A phenylalanine on a helix near the target's C-terminal end forms the centre of this binding site, with a tyrosine and small alanines close by. The target is an acyl carrier protein from Kitasatospora, and the binder is a nanobody. Every structure and outcome here reflects how a predictive model sees the interface, and none comes from an experiment.

Target sequence: MSDRTAVATAPQTTEQIRGWLLDRVAHYLGRPSADLAGHLPLSGYGRESVYTFALCADIERVLRVPVHPTVIWNIDTVDGLAAYLGFRSARR

Starting nanobody: QVQLQESGGGLVQAGGSLRLSCAASGNTSSILVRGWYRQAPGKEREFVAAIFNTGKPFYADSVKGRFTISRDNAKNTVYLQMNSLKPEDTAVYYCASTPNIYWGQGTQVTVSS

Predicted structure:
Amino acid sequence: MSDRTAVATAPQTTEQIRGWLLDRVAHYLGRPSADLAGHLPLSGYGRESVYTFALCADIERVLRVPVHPTVIWNIDTVDGLAAYLGFRSARR
Amino acid sequence: QVQLQESGGGLVQAGGSLRLSCAASGNTSSILVRGWYRQAPGKEREFVAAIFNTGKPFYADSVKGRFTISRDNAKNTVYLQMNSLKPEDTAVYYCASTPNIYWGQGTQVTVSS
């Protein structure tokens, strides 16, 4: 076993970002992540006042991408948001 | 596999306009986001604009009101209309797509004073 405190690694690929987002949204909703699907509208889970600002803060803290809440609202799916954040985080 | 081909770059005087194109070929049905980054010599790359497969656009604050991103689904092409160009807009402009990340080759835009 490697010793130590493992350093948490920020998600880097679009698929890692997608999984991370599902986990974050599940946490805010108090539901198992298995109940969520990345293609379904976030608005269908009660997205508004519960977690939008918290999610934006998590995205900026973890992915270093500043995101205004209107981005969450206009994209409205985890799959779309992961693709957007993958685009914003892409390295050439 | 997706290929992205940029065109439309060139030399233009400040205040002028250019339109960049990014044509996509290959398995384009999986693309959710296309857009543009730019990189000036000695600087980090900078997000410019992105457009979703739904048509929703997003812009960097530095280009908002001057640049317009749009798409033509029949041609699998995304456009960046750049108006009121400034010397600060000089860069290589790259098209990119996600969730699987693909990059174009880049097209030079040079804005002279």

Numbering runs sequentially along each chain and follows no antibody scheme. That phenylalanine is F87, and the starting binder surrounds it with V33, Y37, F47, A50, A96 and T98. To one side, binder F52 and F58 cover target I75 and Y84. To the other, framework residues R45 and W103 meet the target's tail. Each mutant is built from and compared with the parent sequence, meaning the best design so far.

The first mutant combines L to N at position 32, A to W at position 96 and T to E at position 98, and it underperforms badly in silico. In the parent, L32 touches target A83, A96 lies against target F87, and T98 hydrogen-bonds to the A83 backbone. The mutant has no reliable modelled placement. Crowding by tryptophan or a charge beside nonpolar surface could be responsible, but the replacements cannot be judged separately.

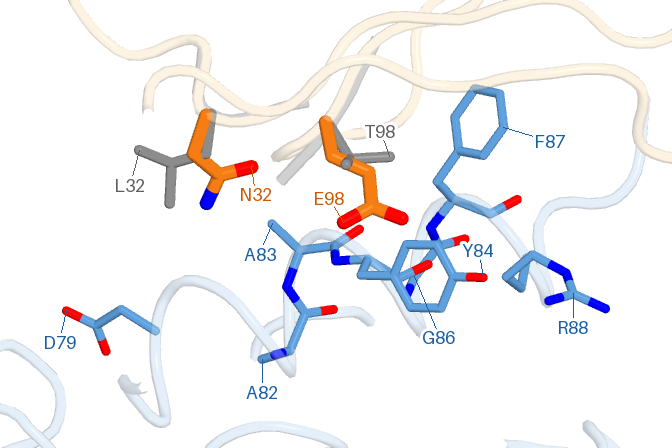
T to E at position 98 and L to N at position 32 are laid onto the parent's pose, with old side chains gray, new ones orange and target residues, including A83 and F87, blue. Dashes in these pictures mark polar contacts in a single prediction; only those that persist from model to model count as bonds in the text.

Replacing T with I at position 28 is predicted to be neutral. Neither side chain at this CDR1 position keeps in contact with the target, so the extra hydrophobic surface presumably has nothing to cover. The starting design remains the parent sequence.

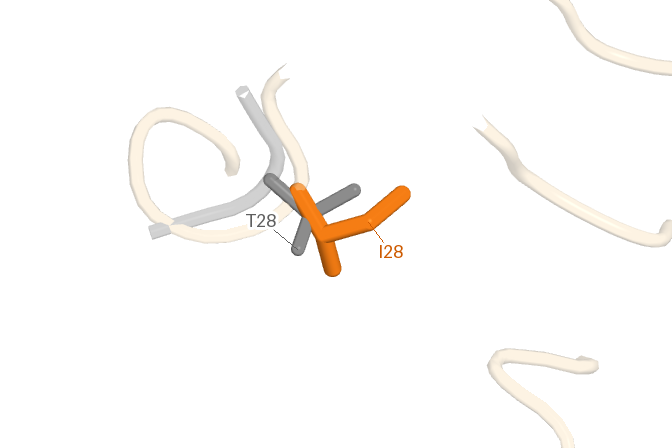
T to I at position 28 is shown with no target residue near enough to draw.

For F to L at position 58 with I to F at position 101, the predicted effect is strongly negative. The parent's F58 spreads across target V71, N74, I75 and Y84, while I101 rests on target A90. No dependable complex emerges for the mutant. Reduced coverage of the first patch and excess bulk at the second are both possible causes, and the pair is dropped.

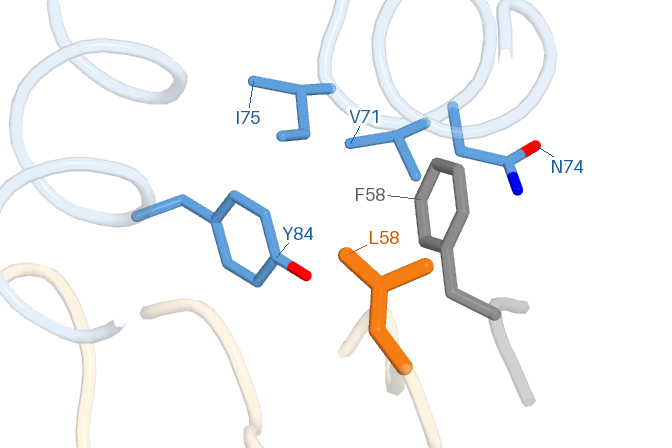
F to L at position 58 appears beside target V71, N74, I75 and Y84.

F to Q at position 52 is predicted to boost binding. The ring in CDR2 touches target I75, G80 and Y84, whereas glutamine keeps only I75, and binder V33 now reaches Y84. One reading is that removing a rigid ring lets its neighbours settle against the helix, so a residue can touch less while the interface improves. Q52 joins the parent sequence.

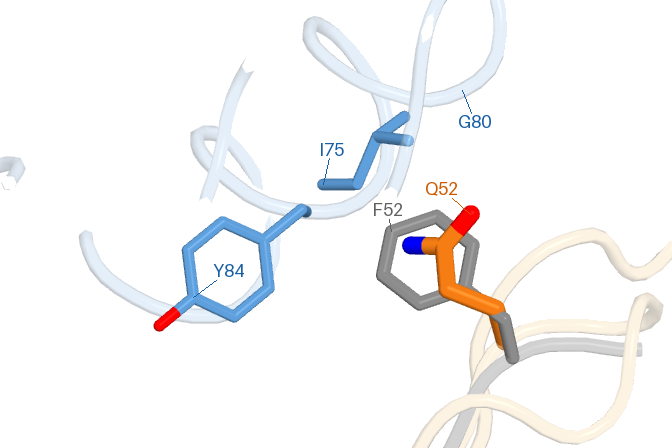
F to Q at position 52 is drawn with target I75, G80 and Y84.

The mutant carrying L to Y at position 32 and S to W at position 97 is expected to hurt severely. In the parent, L32 lies against target D79 and A83, and S97 only grazes target F87. With both aromatics present, the nanobody cannot be placed with confidence. Their bulk may disturb the loops facing the helix, and neither is kept.

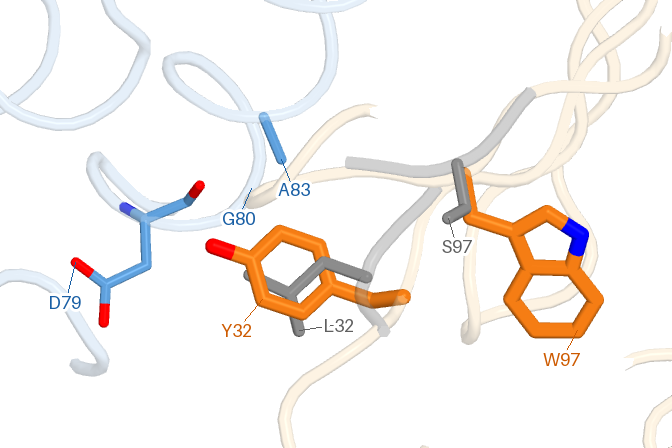
L to Y at position 32 and S to W at position 97 are overlaid on the parent's pose near target D79, G80 and A83.

T to A at position 98 underperforms in silico. Alanine still touches target A83 and F87, but it lacks a hydroxyl, and the hydrogen bond to the A83 backbone disappears. Elsewhere, binder A50 gains contact with target Y84, and binder K56 loses target N74. The missing bond is the likeliest cost, since it could hold CDR3 in register with the helix. T98 stays.

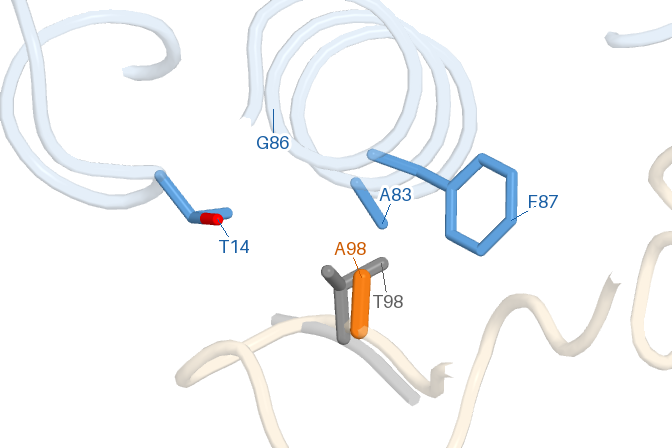
T to A at position 98 sits among target T14, A83, G86 and F87.

Together, V to I at position 33, R to M at position 34 and A to L at position 96 are predicted to be advantageous. I33 retains valine's contacts with target A83, Y84 and F87, and M34, like arginine, only brushes F87. L96 keeps F87 and extends to target A90. Larger aliphatic side chains plausibly fill the space around the ring more completely, although no single replacement can be credited. All three enter the parent sequence.

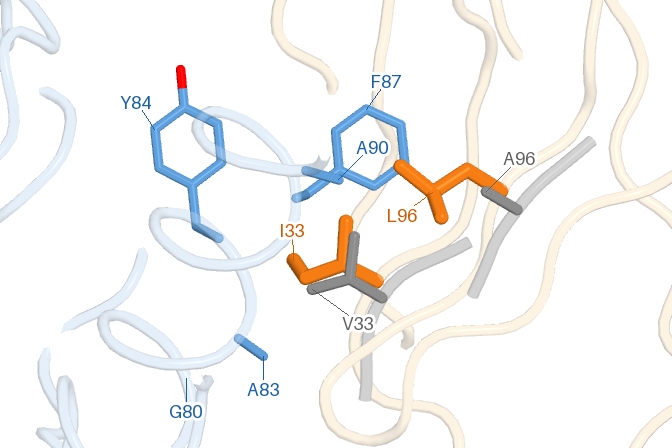
V to I at position 33 and A to L at position 96 are shown with target A83, Y84, F87 and A90.

A to D at position 50 with L to T at position 96 is predicted to diminish binding sharply. Both parent residues give target F87 nonpolar surface to lie against, and the mutant yields no trustworthy arrangement. Burying aspartate means stripping water from a charge, and threonine is shorter and more polar than leucine, so either could spoil the pocket. The parent is unchanged.

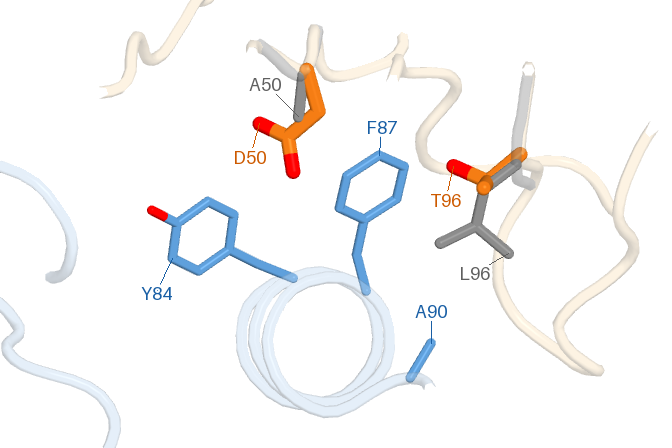
A to D at position 50 and L to T at position 96 are superimposed on the parent's pose by target Y84, F87 and A90.

Q to L at position 52 is predicted to be tolerated, with no clear gain. Both side chains touch target I75 alone. This suggests that the earlier benefit of glutamine comes more from losing the ring than from adding an amide. The parent sequence keeps Q52.

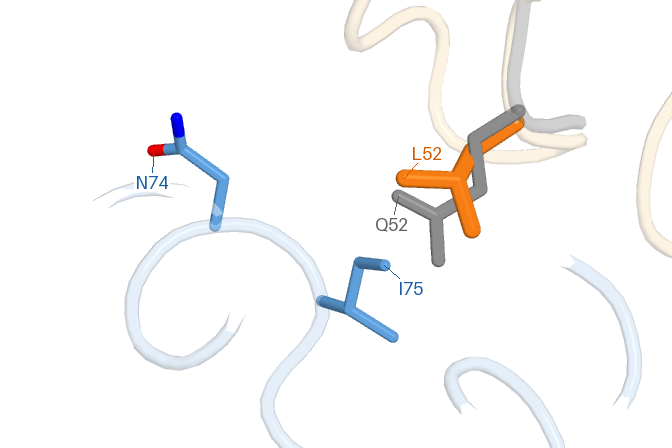
Q to L at position 52 is seen next to target N74 and I75.

With L to F at position 96, the mutant underperforms by a wide margin in silico. Leucine fits against target F87 and A90, while phenylalanine leaves the binding geometry uncertain. Because this replacement comes alone, it shows that hydrophobicity is insufficient here. The space probably cannot take a broad, rigid ring, which would also fit the earlier tryptophan mutant. L96 is retained.

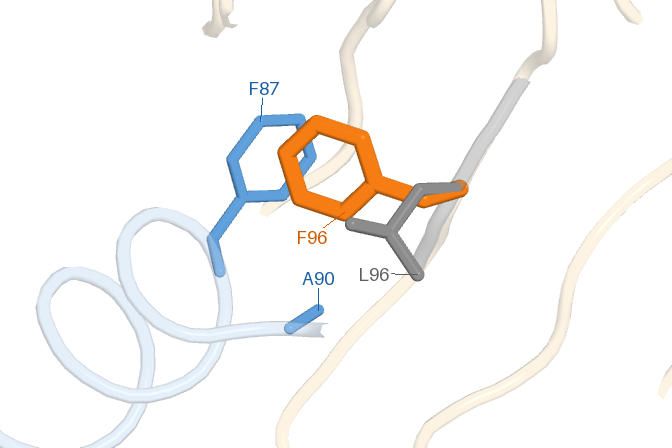
L to F at position 96 is laid onto the parent's pose beside target F87 and A90.

I to L at position 101 makes little computed difference. In the current parent, isoleucine only skims target T14, G86 and A90. Leucine makes firmer contact with A90 without an evident benefit, as might be expected at the rim of an interface. I101 remains.

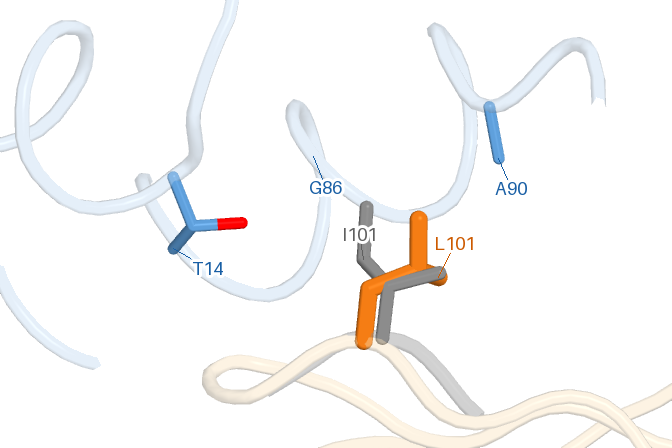
I to L at position 101 appears with target T14, G86 and A90.

Pairing K to F at position 56 with F to L at position 58 gives a mutant that outperforms the parent in silico. K56 hardly reaches target N74, but F56 lies across V71, N74 and I75. L58 keeps target V71 and Y84 while giving up I75. The new ring seems to take over surface that the old one vacates, support that L58 lacks in the earlier mutant containing it. Neither replacement is tested alone, and both are carried forward.

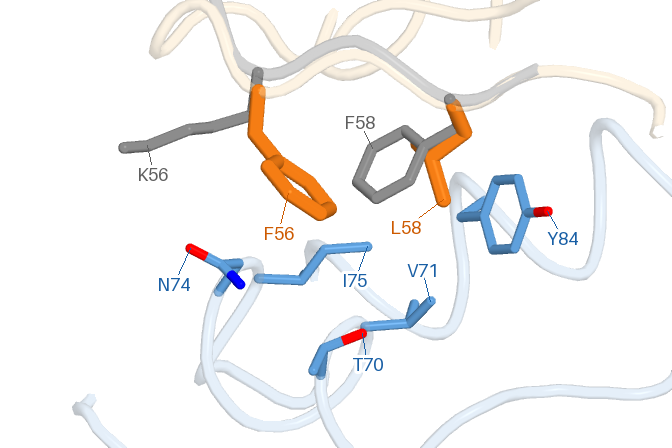
K to F at position 56 and F to L at position 58 are drawn against target V71, N74, I75 and Y84.

I to T at position 33 plus P to N at position 99 is predicted to be highly damaging. The parent's I33 contacts target A83, Y84 and F87, while P99 touches target T14 and A83 and hydrogen-bonds to T14 through its backbone. The mutant has no convincing docked position. Threonine may make the pocket too polar, or losing proline may loosen CDR3. Both replacements are discarded.

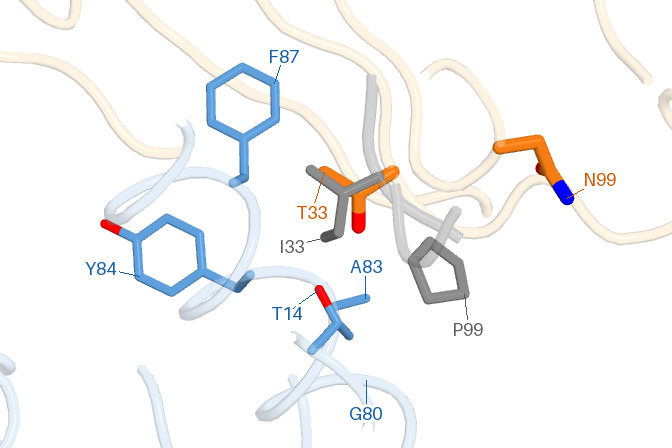
I to T at position 33 and P to N at position 99 are overlaid on the parent's pose with target T14, A83, Y84 and F87.

For L to I at position 32, T to Y at position 98 and I to T at position 101, the predicted effect is large and negative. I32 keeps target A83 but loses D79, and T101 scarcely meets target A90. Y98 trades the hydrogen bond to the target's A83 backbone for one to T14, while binder P99 loses its hold on T14. Binder F56 also loses target V71, though Q52 gains a hydrogen bond to the target's G80 backbone. The new bonds apparently fail to repay the disrupted contacts, and the parent stands.

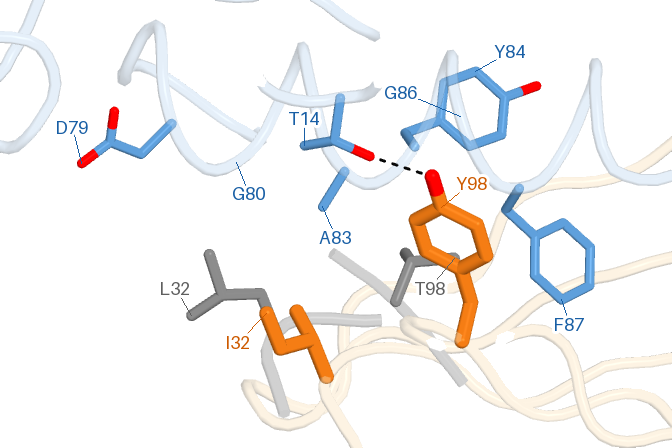
T to Y at position 98 and L to I at position 32 are shown near target T14, D79, A83 and F87.

The combination of I to V at position 33, F to K at position 56 and I to P at position 101 is expected to hurt. V33 touches the same target residues as isoleucine, but K56 holds only target N74, giving up V71 and I75, and P101 makes no lasting contact. Uncovering that hydrophobic patch, with no ring at position 58 to compensate, is a reasonable explanation, though the other replacements may contribute. None is adopted.

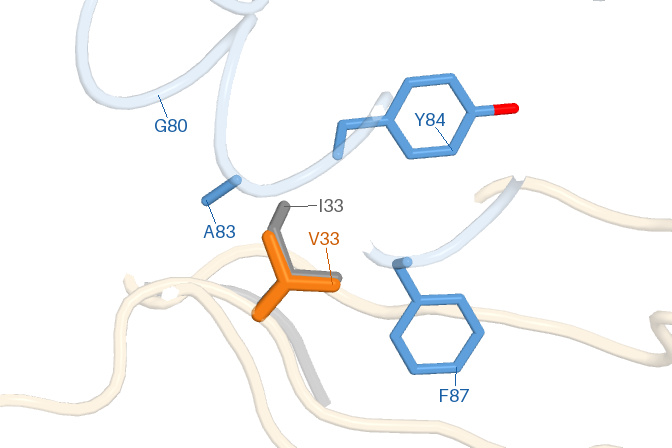
I to V at position 33 is pictured with target G80, A83, Y84 and F87.

F to M at position 56, L to F at position 96 and T to A at position 98 are together predicted to diminish binding greatly. They alter the ring over target V71, N74 and I75, the leucine beside target F87 and A90, and the hydroxyl bonded to target A83. The modelled complex is too uncertain to reveal new contacts. F96 and A98 each underperform alone, so the result says little about M56. The parent sequence is kept.

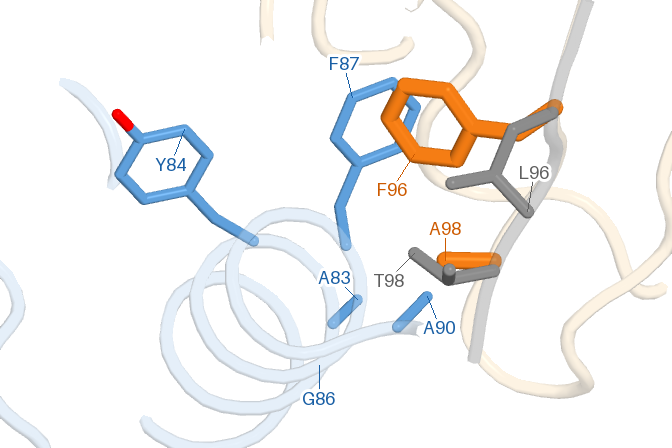
T to A at position 98 and L to F at position 96 are laid onto the parent's pose near target A83, F87 and A90.

The best design overall carries I33, M34, Q52, F56, L58 and L96. It far outperforms the starting nanobody in silico, and its interface is predicted with confidence.

Final sequence: QVQLQESGGGLVQAGGSLRLSCAASGNTSSILIMGWYRQAPGKEREFVAAIQNTGFPLYADSVKGRFTISRDNAKNTVYLQMNSLKPEDTAVYYCLSTPNIYWGQGTQVTVSS

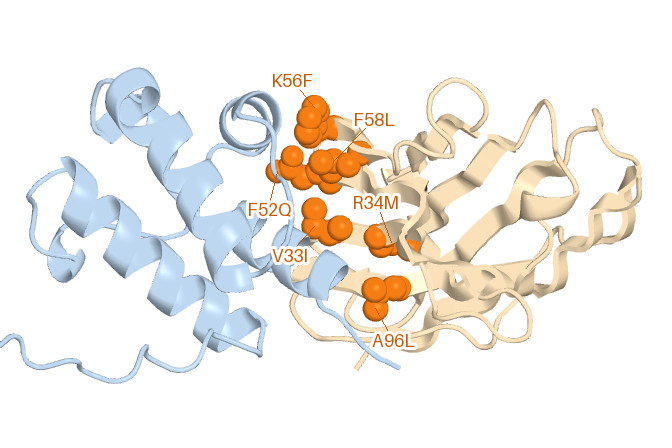
The whole final complex shows the target in pale blue and the binder in pale orange, with side chains that differ from the start as orange spheres.

Against this target, the predictions favor a snug, largely nonpolar pocket around F87. Binder I33, F47, A50 and L96 line it, along with Y37, which also hydrogen-bonds to the target backbone at F87 and R88. Medium aliphatic side chains suit positions 33 and 96. In CDR3, threonine at 98 supplies a hydrogen bond to target A83, and proline at 99 meets target T14. Over target V71, I75 and Y84, the favored arrangement is an aromatic at binder position 56, leucine at 58 and a medium, nonaromatic residue at 52. Binder R45 and W103 cover the target's tail, while positions 28 and 101 tolerate the single replacements tried.

The clearest things to avoid are an aromatic ring at position 96 and removing the hydroxyl at 98. The predictions also disfavor new polar or charged residues in the pocket and bulky aromatics at positions 32, 97, 98 and 101, although that evidence comes only from mutants with several replacements.